# Reshaping a minibinder against YjaB

The target was the peptidyl-lysine N-acetyltransferase YjaB from Escherichia coli.

Target sequence: MVISIRRSRHEEGEELVAIWCRSVDATHDFLSAEYRTELEDLVRSFLPEAPLWVAVNERDQPVGFMLLSGQHMDALFIDPDVRGCGVGRVLVEHALSMAPELTTNVNEQNEQAVGFYKKVGFKVTGRSEVDDLGKPYPLLNLAYVGA

Starting binder: RYYDFEYMKREMLPILREVAKMPEEEKREILRKYMKVFKSAIFFFSFGGGFKQLSEEEKEELRSVYRTLMEVRREERRNQ

Co-folded model of the target and the binder:
């Protein structure tokens, strides 16, 4: 699969929300049903308006996305159907081209993503017992140091 | 039309902080009226590393608005 990176389009909002839902449901089964529903509602209000970088296949169809703010990658979500195809690595490499001191966060309980970040060159730099909304889902803080 | 990161920090963060400090009746009224805008702003600042760059006071203000917004959301859904 050949992956290209571009900016998201406003009309892709529902498609990107679907990628978020599929990704979270595959990797975040530890979330309570109520919180998962609240998060989907929040993300549905945000993604159509968000300045995202989108990974697209050869047919210009989104297969993943990330949000980059300065040196921090706020979000990285990959369609689980193309997991292991290098989409995450391509998005991280794109982020590094703009933010060489790249940082991010990940739920400690998301073991697949923790493993991915370590493999591509991130190290754990800190931990919070609660997530950013104060829920009991610990976050690992990560910084890129080189693969 | 979506906003870039610097716009959100410059324009939306001060608004969110002002809402967090409002008396509860006013806060709930504003969050009810502008629910979609505040859902977007809450997600923007909490979803990624933007939250990590906030002061401890700003973090608590964000969480306060989030809690009230979710209460208002639940009330609006019951009234549908």
């Amino acid at each position: 699969m050949v992956i290209s990176i571009r900016r998201s389009r406003h009309e892709e909002g529902e498609e990107l929300v679907a990628i978020w839902c599929r990704s979270v449901d595959a990797t975040h089964d530890f979330l309570s049903a109520e919180y998962r529903t609240e998060l989907e509602d929040l993300v549905r209000s945000f993604l159509p308006e968000a300045p995202l970088w989108v990974a697209v296949n050869e047919r210009d169809q989104p297969v993943g996305f990330m949000l980059l703010s300065g040196q921090h990658m706020d979000a990285l979500f990959i369609d689980p159907d193309v997991r292991g195809c290098g989409v995450g690595r391509v998005l991280v490499e794109h982020a590094l081209s703009m933010a060489p001191e790249l940082t991010t966060n990940v739920n400690e309980q998301n073991e697949q993503a923790v493993g991915f970040y370590k493999k591509v060159g991130f190290k754990v730099t800190g931990r919070s017992e609660v997530d950013d909304l104060g829920k009991p889902y610990p976050l690992l803080n990560l910084a890129y140091v080189g693969a | 039309r979506y906003y870039d990161f610097e716009y959100m920090k410059r324009e939306m963060l001060p608004i969110l902080r002002e809402v967090a400090k409002m008396p509860e009746e006013e806060k709930r009224e504003i969050l009810r009226k502008y629910m979609k805008v505040f859902k977007s702003a809450i997600f923007f600042f909490s979803f990624g590393g933007g939250f990590k760059q906030l002061s401890e006071e700003e973090k608590e203000e964000l969480r306060s608005v989030y809690r009230t917004l979710m209460e208002v959301r639940r009330e609006e859904r019951r009234n549908q």

All structures and outcomes described here are a structural model's predictions, plausible but untested by experiment.

## Helix 3 and the binder's loops

Round 1 combined F5Y/K39L/S40A/F47H and was computed to be neutral. In binder helix 3, L39 gave up the lysine's salt bridge to target D41, A40 still met target S45, and H47 reached target L133. Binder R77 picked up a bridge to D41, so gains may have offset losses. The starting design stayed.

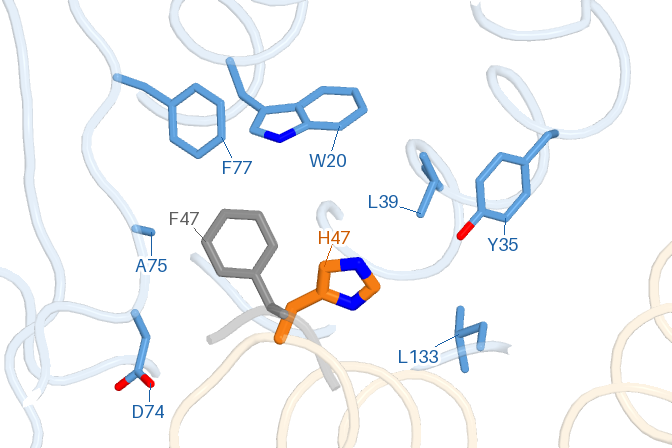
F47H, with the old side chain in gray, the new one in orange, and target residues including L39, D74 and L133 in blue. Each close-up shows one of several predicted models, with close polar atoms joined by dashes; the text follows the consensus of the predictions, so the two can differ.

Q53N, the loop mutation of round 2, was computed to be strongly favorable and was carried forward. Neither amide made a lasting target contact, but binder F47 settled against target D131 and D132, and binder K52 against target H72. Binder G49 lost its backbone hydrogen bond to target D74. The shorter side chain probably acted indirectly, by changing how the loop sat.

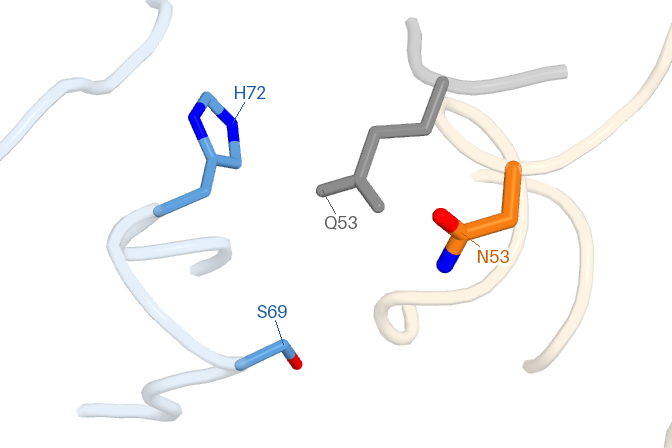
Q53N, shown with target S69 and H72.

In round 3, Y2R made no computed difference against the best design so far and was dropped. Near the binder's N-terminus, tyrosine had only grazed target E49, whereas arginine hydrogen-bonded to target S8 and the backbone of A50. Such bonds may do little more than replace bonds to water.

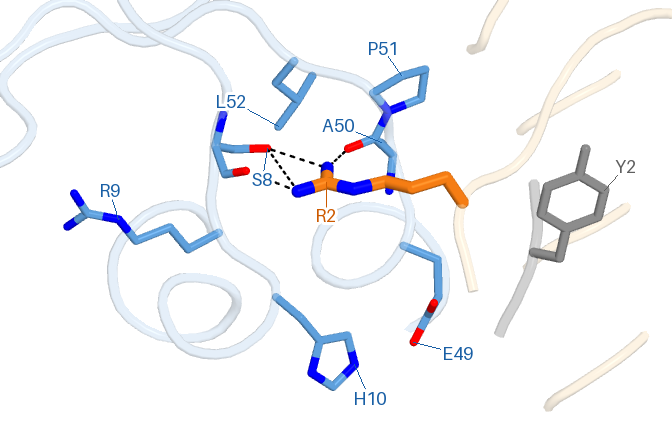
Y2R, shown with target S8, E49, A50 and P51.

Round 4's F47K/F51H/R74L/R77Q was computed to be unfavorable. Binder F47 had rested on target L39 and the D131–L133 loop, a fit that lysine did not reproduce, and L74 lost the arginine's salt bridges to target E34 and E38. A new hydrogen bond from binder H51 to target N105 apparently could not compensate.

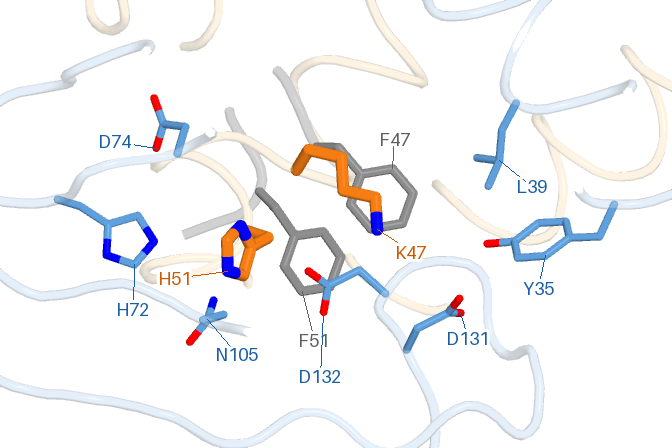
F47K/F51H, shown with target L39, D74, N105 and D132.

## Helices 3 and 4

For E61D, in round 5, the computed effect was strongly unfavorable. This helix 4 position had no stable target contact with either acid. Yet binder F47 left target D131 and D132, and binder G49 regained its bond to target D74, partly undoing the rearrangement of round 2. The contacts do not reveal how so small a mutation caused this.

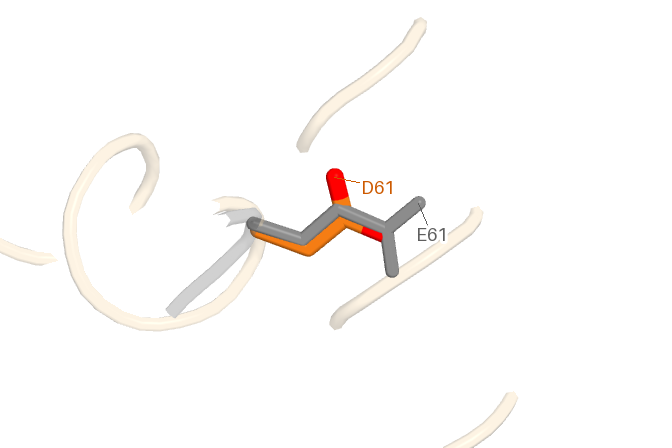
E61D, with no target residue near enough to be drawn.

Round 6 tried R1G/E11N/S40P/S46T, also computed to be highly unfavorable. Binder position 1 lost its backbone hydrogen bond to target E49. P40 and T46 kept their partners, target S45 and L133, but binder F47 moved from target L39, D131 and D132 to F46 and L67. Proline, which lacks a backbone NH, may have distorted helix 3, although it was not tested alone.

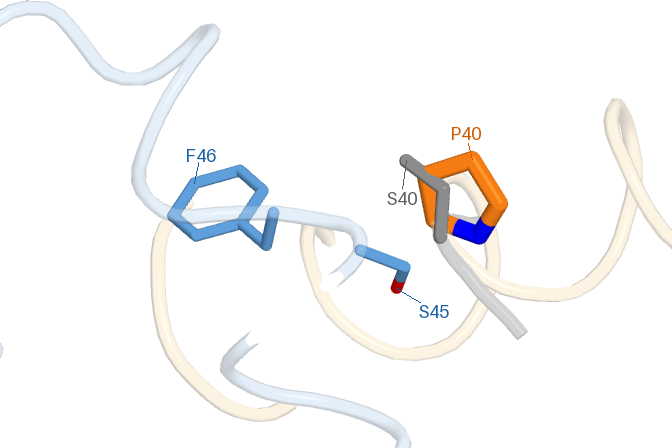
S40P, shown with target S45 and F46.

On its own in round 7, F47R was computed to be strongly unfavorable. Where the ring had nestled between target L39 and the D131–L133 loop, arginine merely brushed target H72 and D74, and binder F51 lost target D132 as well. Despite the nearby aspartates, this site seemed to suit a flat, nonpolar ring better than a flexible cation.

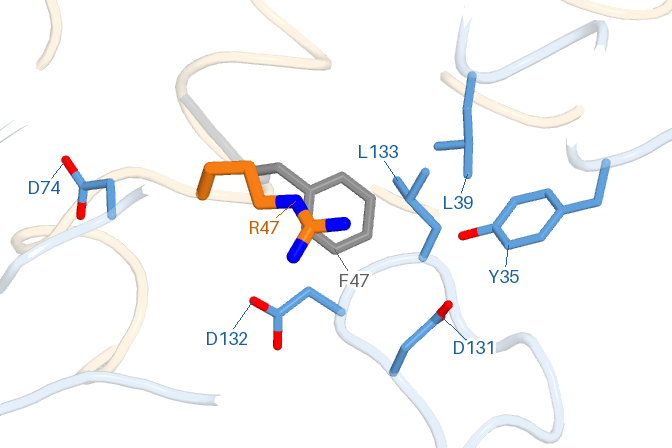
F47R, shown with target L39, D74, D131, D132 and L133.

Round 8 regrouped earlier mutations as R1G/S40P/S46T/E61D, with a very unfavorable computed result. The bond from binder position 1 to target E49 went again, and binder F47 made the same move as in round 6. P40 and T46 retained their contacts, a reminder that trouble can appear away from the mutated residues.

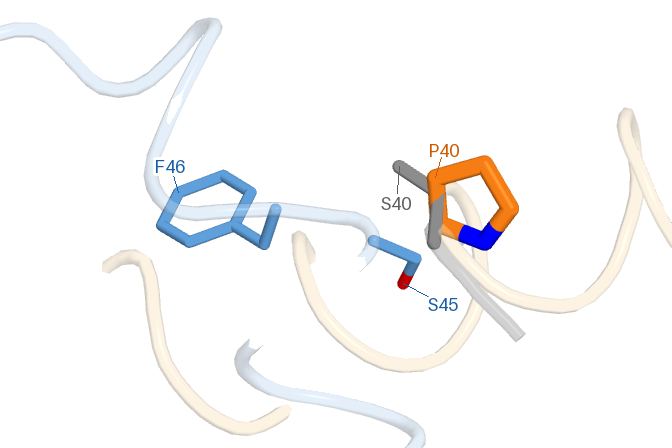
S40P, drawn beside target S45 and F46.

## Along the target's E34–F46 helix

R1Y/K39W/R73H/R74S was computed to be strongly unfavorable in round 9. Binder K39 and R73 had formed salt bridges with target D41, and binder R74 with target E34 and E38. Removing so much positive charge opposite an acidic helix is a plausible cause, but the variant could not be placed reliably, so its contacts are unknown.

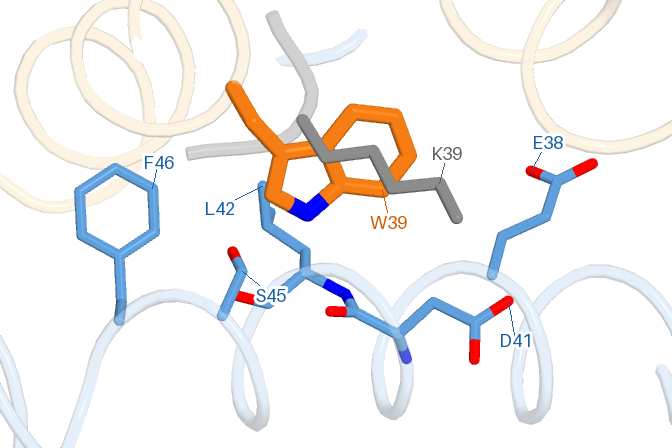
K39W, shown with target E38, D41, L42 and S45.

Round 10 brought Y3T/K52S/R63N/M70N, and the computed outcome was again highly unfavorable. Binder R63 had hydrogen-bonded to the backbone of target D131 and D132, while Y3 had met target E49, K52 target H72 and D74, and M70 target E38. The shorter replacements may have lacked the reach, though the binding arrangement was too uncertain to tell.

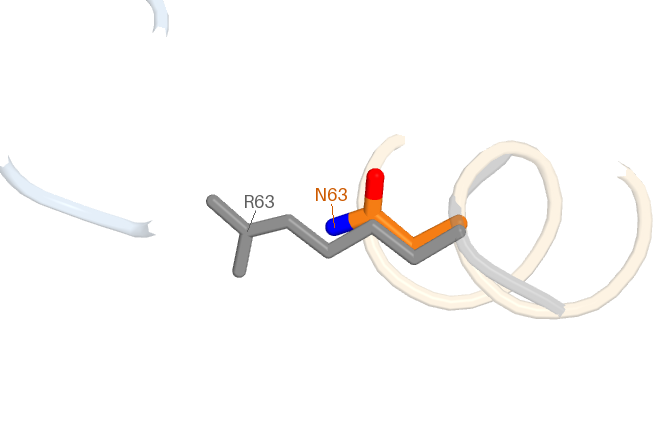
R63N, with the old binder laid onto the new pose and no target residue near enough to be drawn.

In round 11, S40L/F43W/K52T/Y66F was computed to be very unfavorable. Binder S40 had sat against target S45, and F43 against target L42, V43 and F46, so larger residues may have crowded the helices. Y66F also removed the hydroxyl that bonded to target E38. With no dependable pose, the blame could not be assigned.

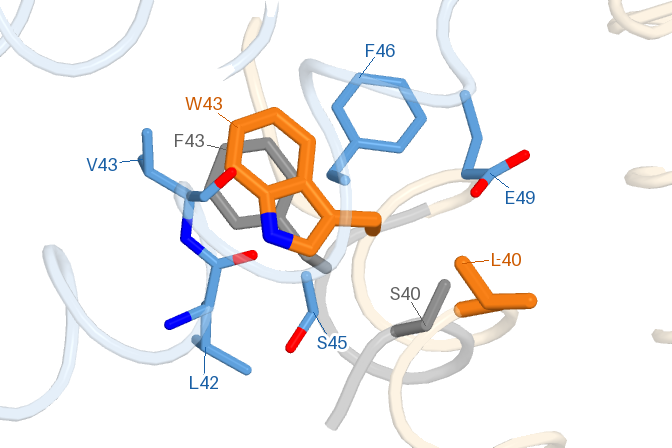
F43W/S40L, shown with target L42, V43, S45 and F46.

K9M/S40A/F43Y/F47R, in round 12, was computed to be unfavorable. Binder Y43 preserved the ring's packing and added a hydrogen bond to target W20, while A40 reached target F46. However, R47 traded the phenylalanine's partners for target D74, the binder shifted, and its R74 lost the bridge to target E34.

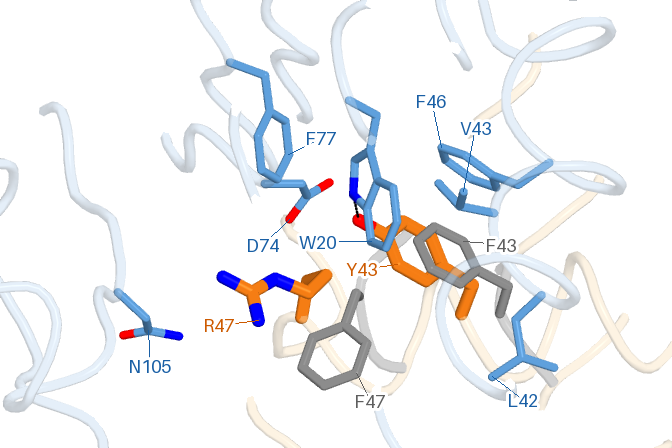
F47R/F43Y, shown with target W20, L42, F46 and D74.

Round 13's K39E/F43Y/F47R/R74K came out as computationally neutral, leaving the round 2 binder as the best design so far. Binder Y43 again bonded to target W20, E39 exchanged a bridge to target D41 for a hydrogen bond to target S45, and K74 held target E34. R47 made only glancing contacts, so the accompanying mutations apparently offset its cost.

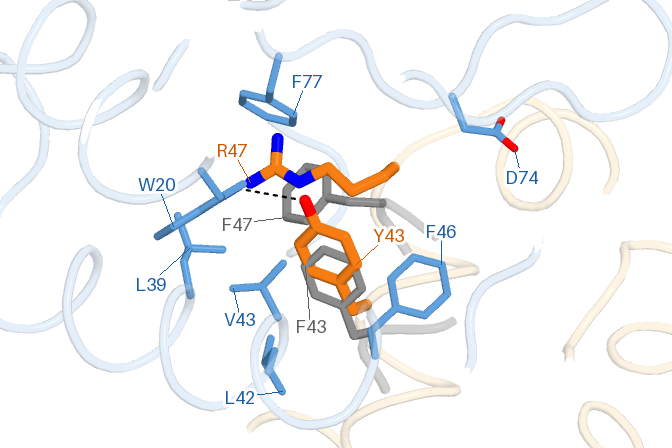
F43Y/F47R, shown with target W20, L39, V43 and D74.

## The binder's N-terminus and helix 3

Round 14 introduced R1S/Y2R/K39E/R74K, which was computed to be favorable and became the best design so far. Binder S1 lost the backbone bond to target E49, while R2 lay against target P51. Binder E39 hydrogen-bonded to target S45 despite the like charge of nearby D41, and K74 kept target E34 but not E38. Helix 4 gained contacts elsewhere: Y66 with target E38, M70 with target L42, and an R77 salt bridge to target D41 that may have eased the repulsion. No single mutation can take the credit.

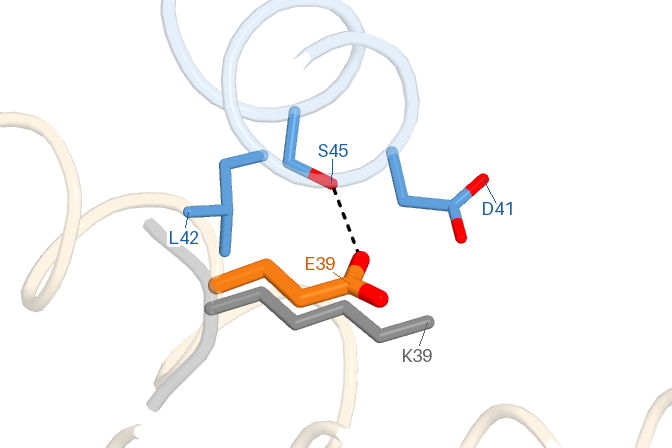
K39E, shown with target D41, L42 and S45.

The computed effect of D4T/F5R/S40A/I42V in round 15 was favorable too, and all four mutations were kept. Binder A40 touched target F46 as well as S45, consistent with a small, helix-friendly methyl group suiting an aromatic neighbor. V42 stayed on target L42, and T4 and R5 made little or no contact. Binder R2 left target P51 and paired its backbone with that of target E49, so a reseated N-terminus may also have helped.

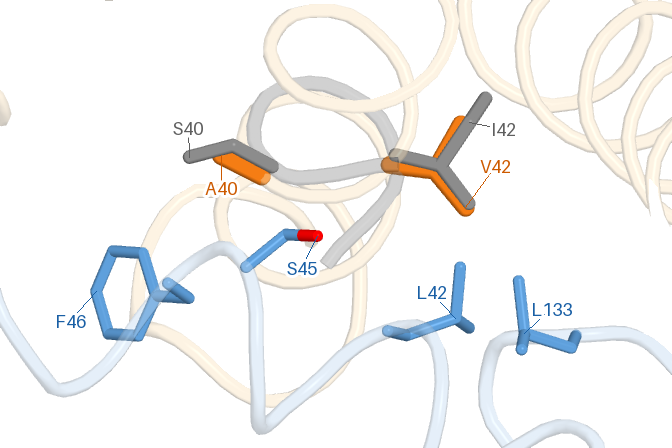
S40A/I42V, shown with target L42, S45, F46 and L133.

Round 16 tested Y34S/M35P/F43Y/F47R, computed to be strongly unfavorable. Binder positions 34 and 35 made no lasting target contact, though proline may have disturbed helix 3. The binder shifted: Y43 lost target L42 and V43, and R2 lost target E49. Binder R47 formed a salt bridge to target D74 and a hydrogen bond to target S69, but these seemed a poor exchange for the lost packing.

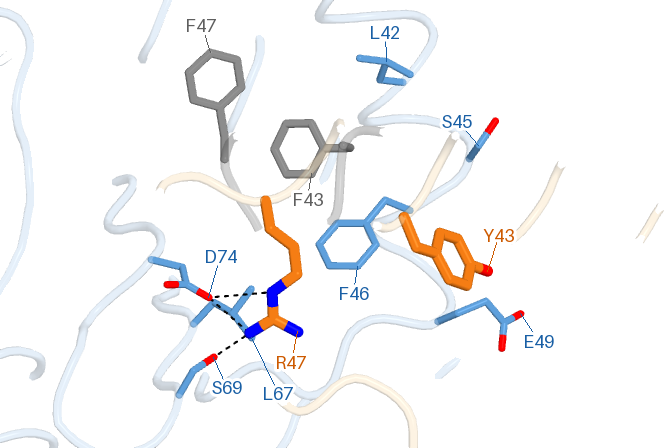
F47R/F43Y, shown with target F46, E49, L67, S69 and D74.

## What the YjaB surface wants

The best design overall came from round 15 and carried R1S/Y2R/D4T/F5R/K39E/S40A/I42V/Q53N/R74K. It was computed to be far more favorable than the start, with a confidently predicted interface.

Final binder: SRYTREYMKREMLPILREVAKMPEEEKREILRKYMKVFEAAVFFFSFGGGFKNLSEEEKEELRSVYRTLMEVRKEERRNQ

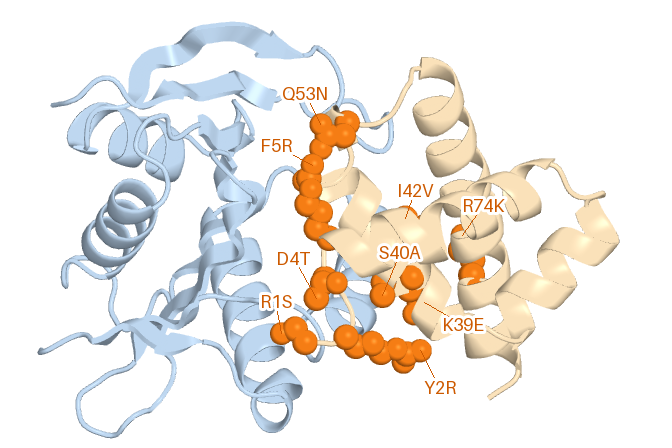
The whole final complex, with the target in pale blue, the binder in pale orange, and side chains that differ from the start as orange spheres.

The predictions favored a nonpolar center on binder helix 3: F43 against target L42, V43 and F46, F44 against target F46, and F47 between target L39 and the D131–L133 loop. The smaller A40 and V42 fitted alongside, with E39 accepting a hydrogen bond from target S45.

Around that center, they favored long side chains on helix 4: R63 to reach the target loop's backbone, Y66 and M70 to cover target E38, and positive residues at 73, 74 and 77 facing target E34 and D41. At the edges, binder residues 2 and 3 paired with the backbone of target E49, and binder K52 lay on target H72. Binder N53 and E61 were strongly preferred to their close chemical relatives without any lasting target contact.

The predictions generally argued against a positive residue at binder position 47. On the weaker evidence of combined mutations, they also discouraged proline in helix 3, extra bulk at 40 and 43, shortening R63, and stripping the positive charges that faced the target's acidic helix.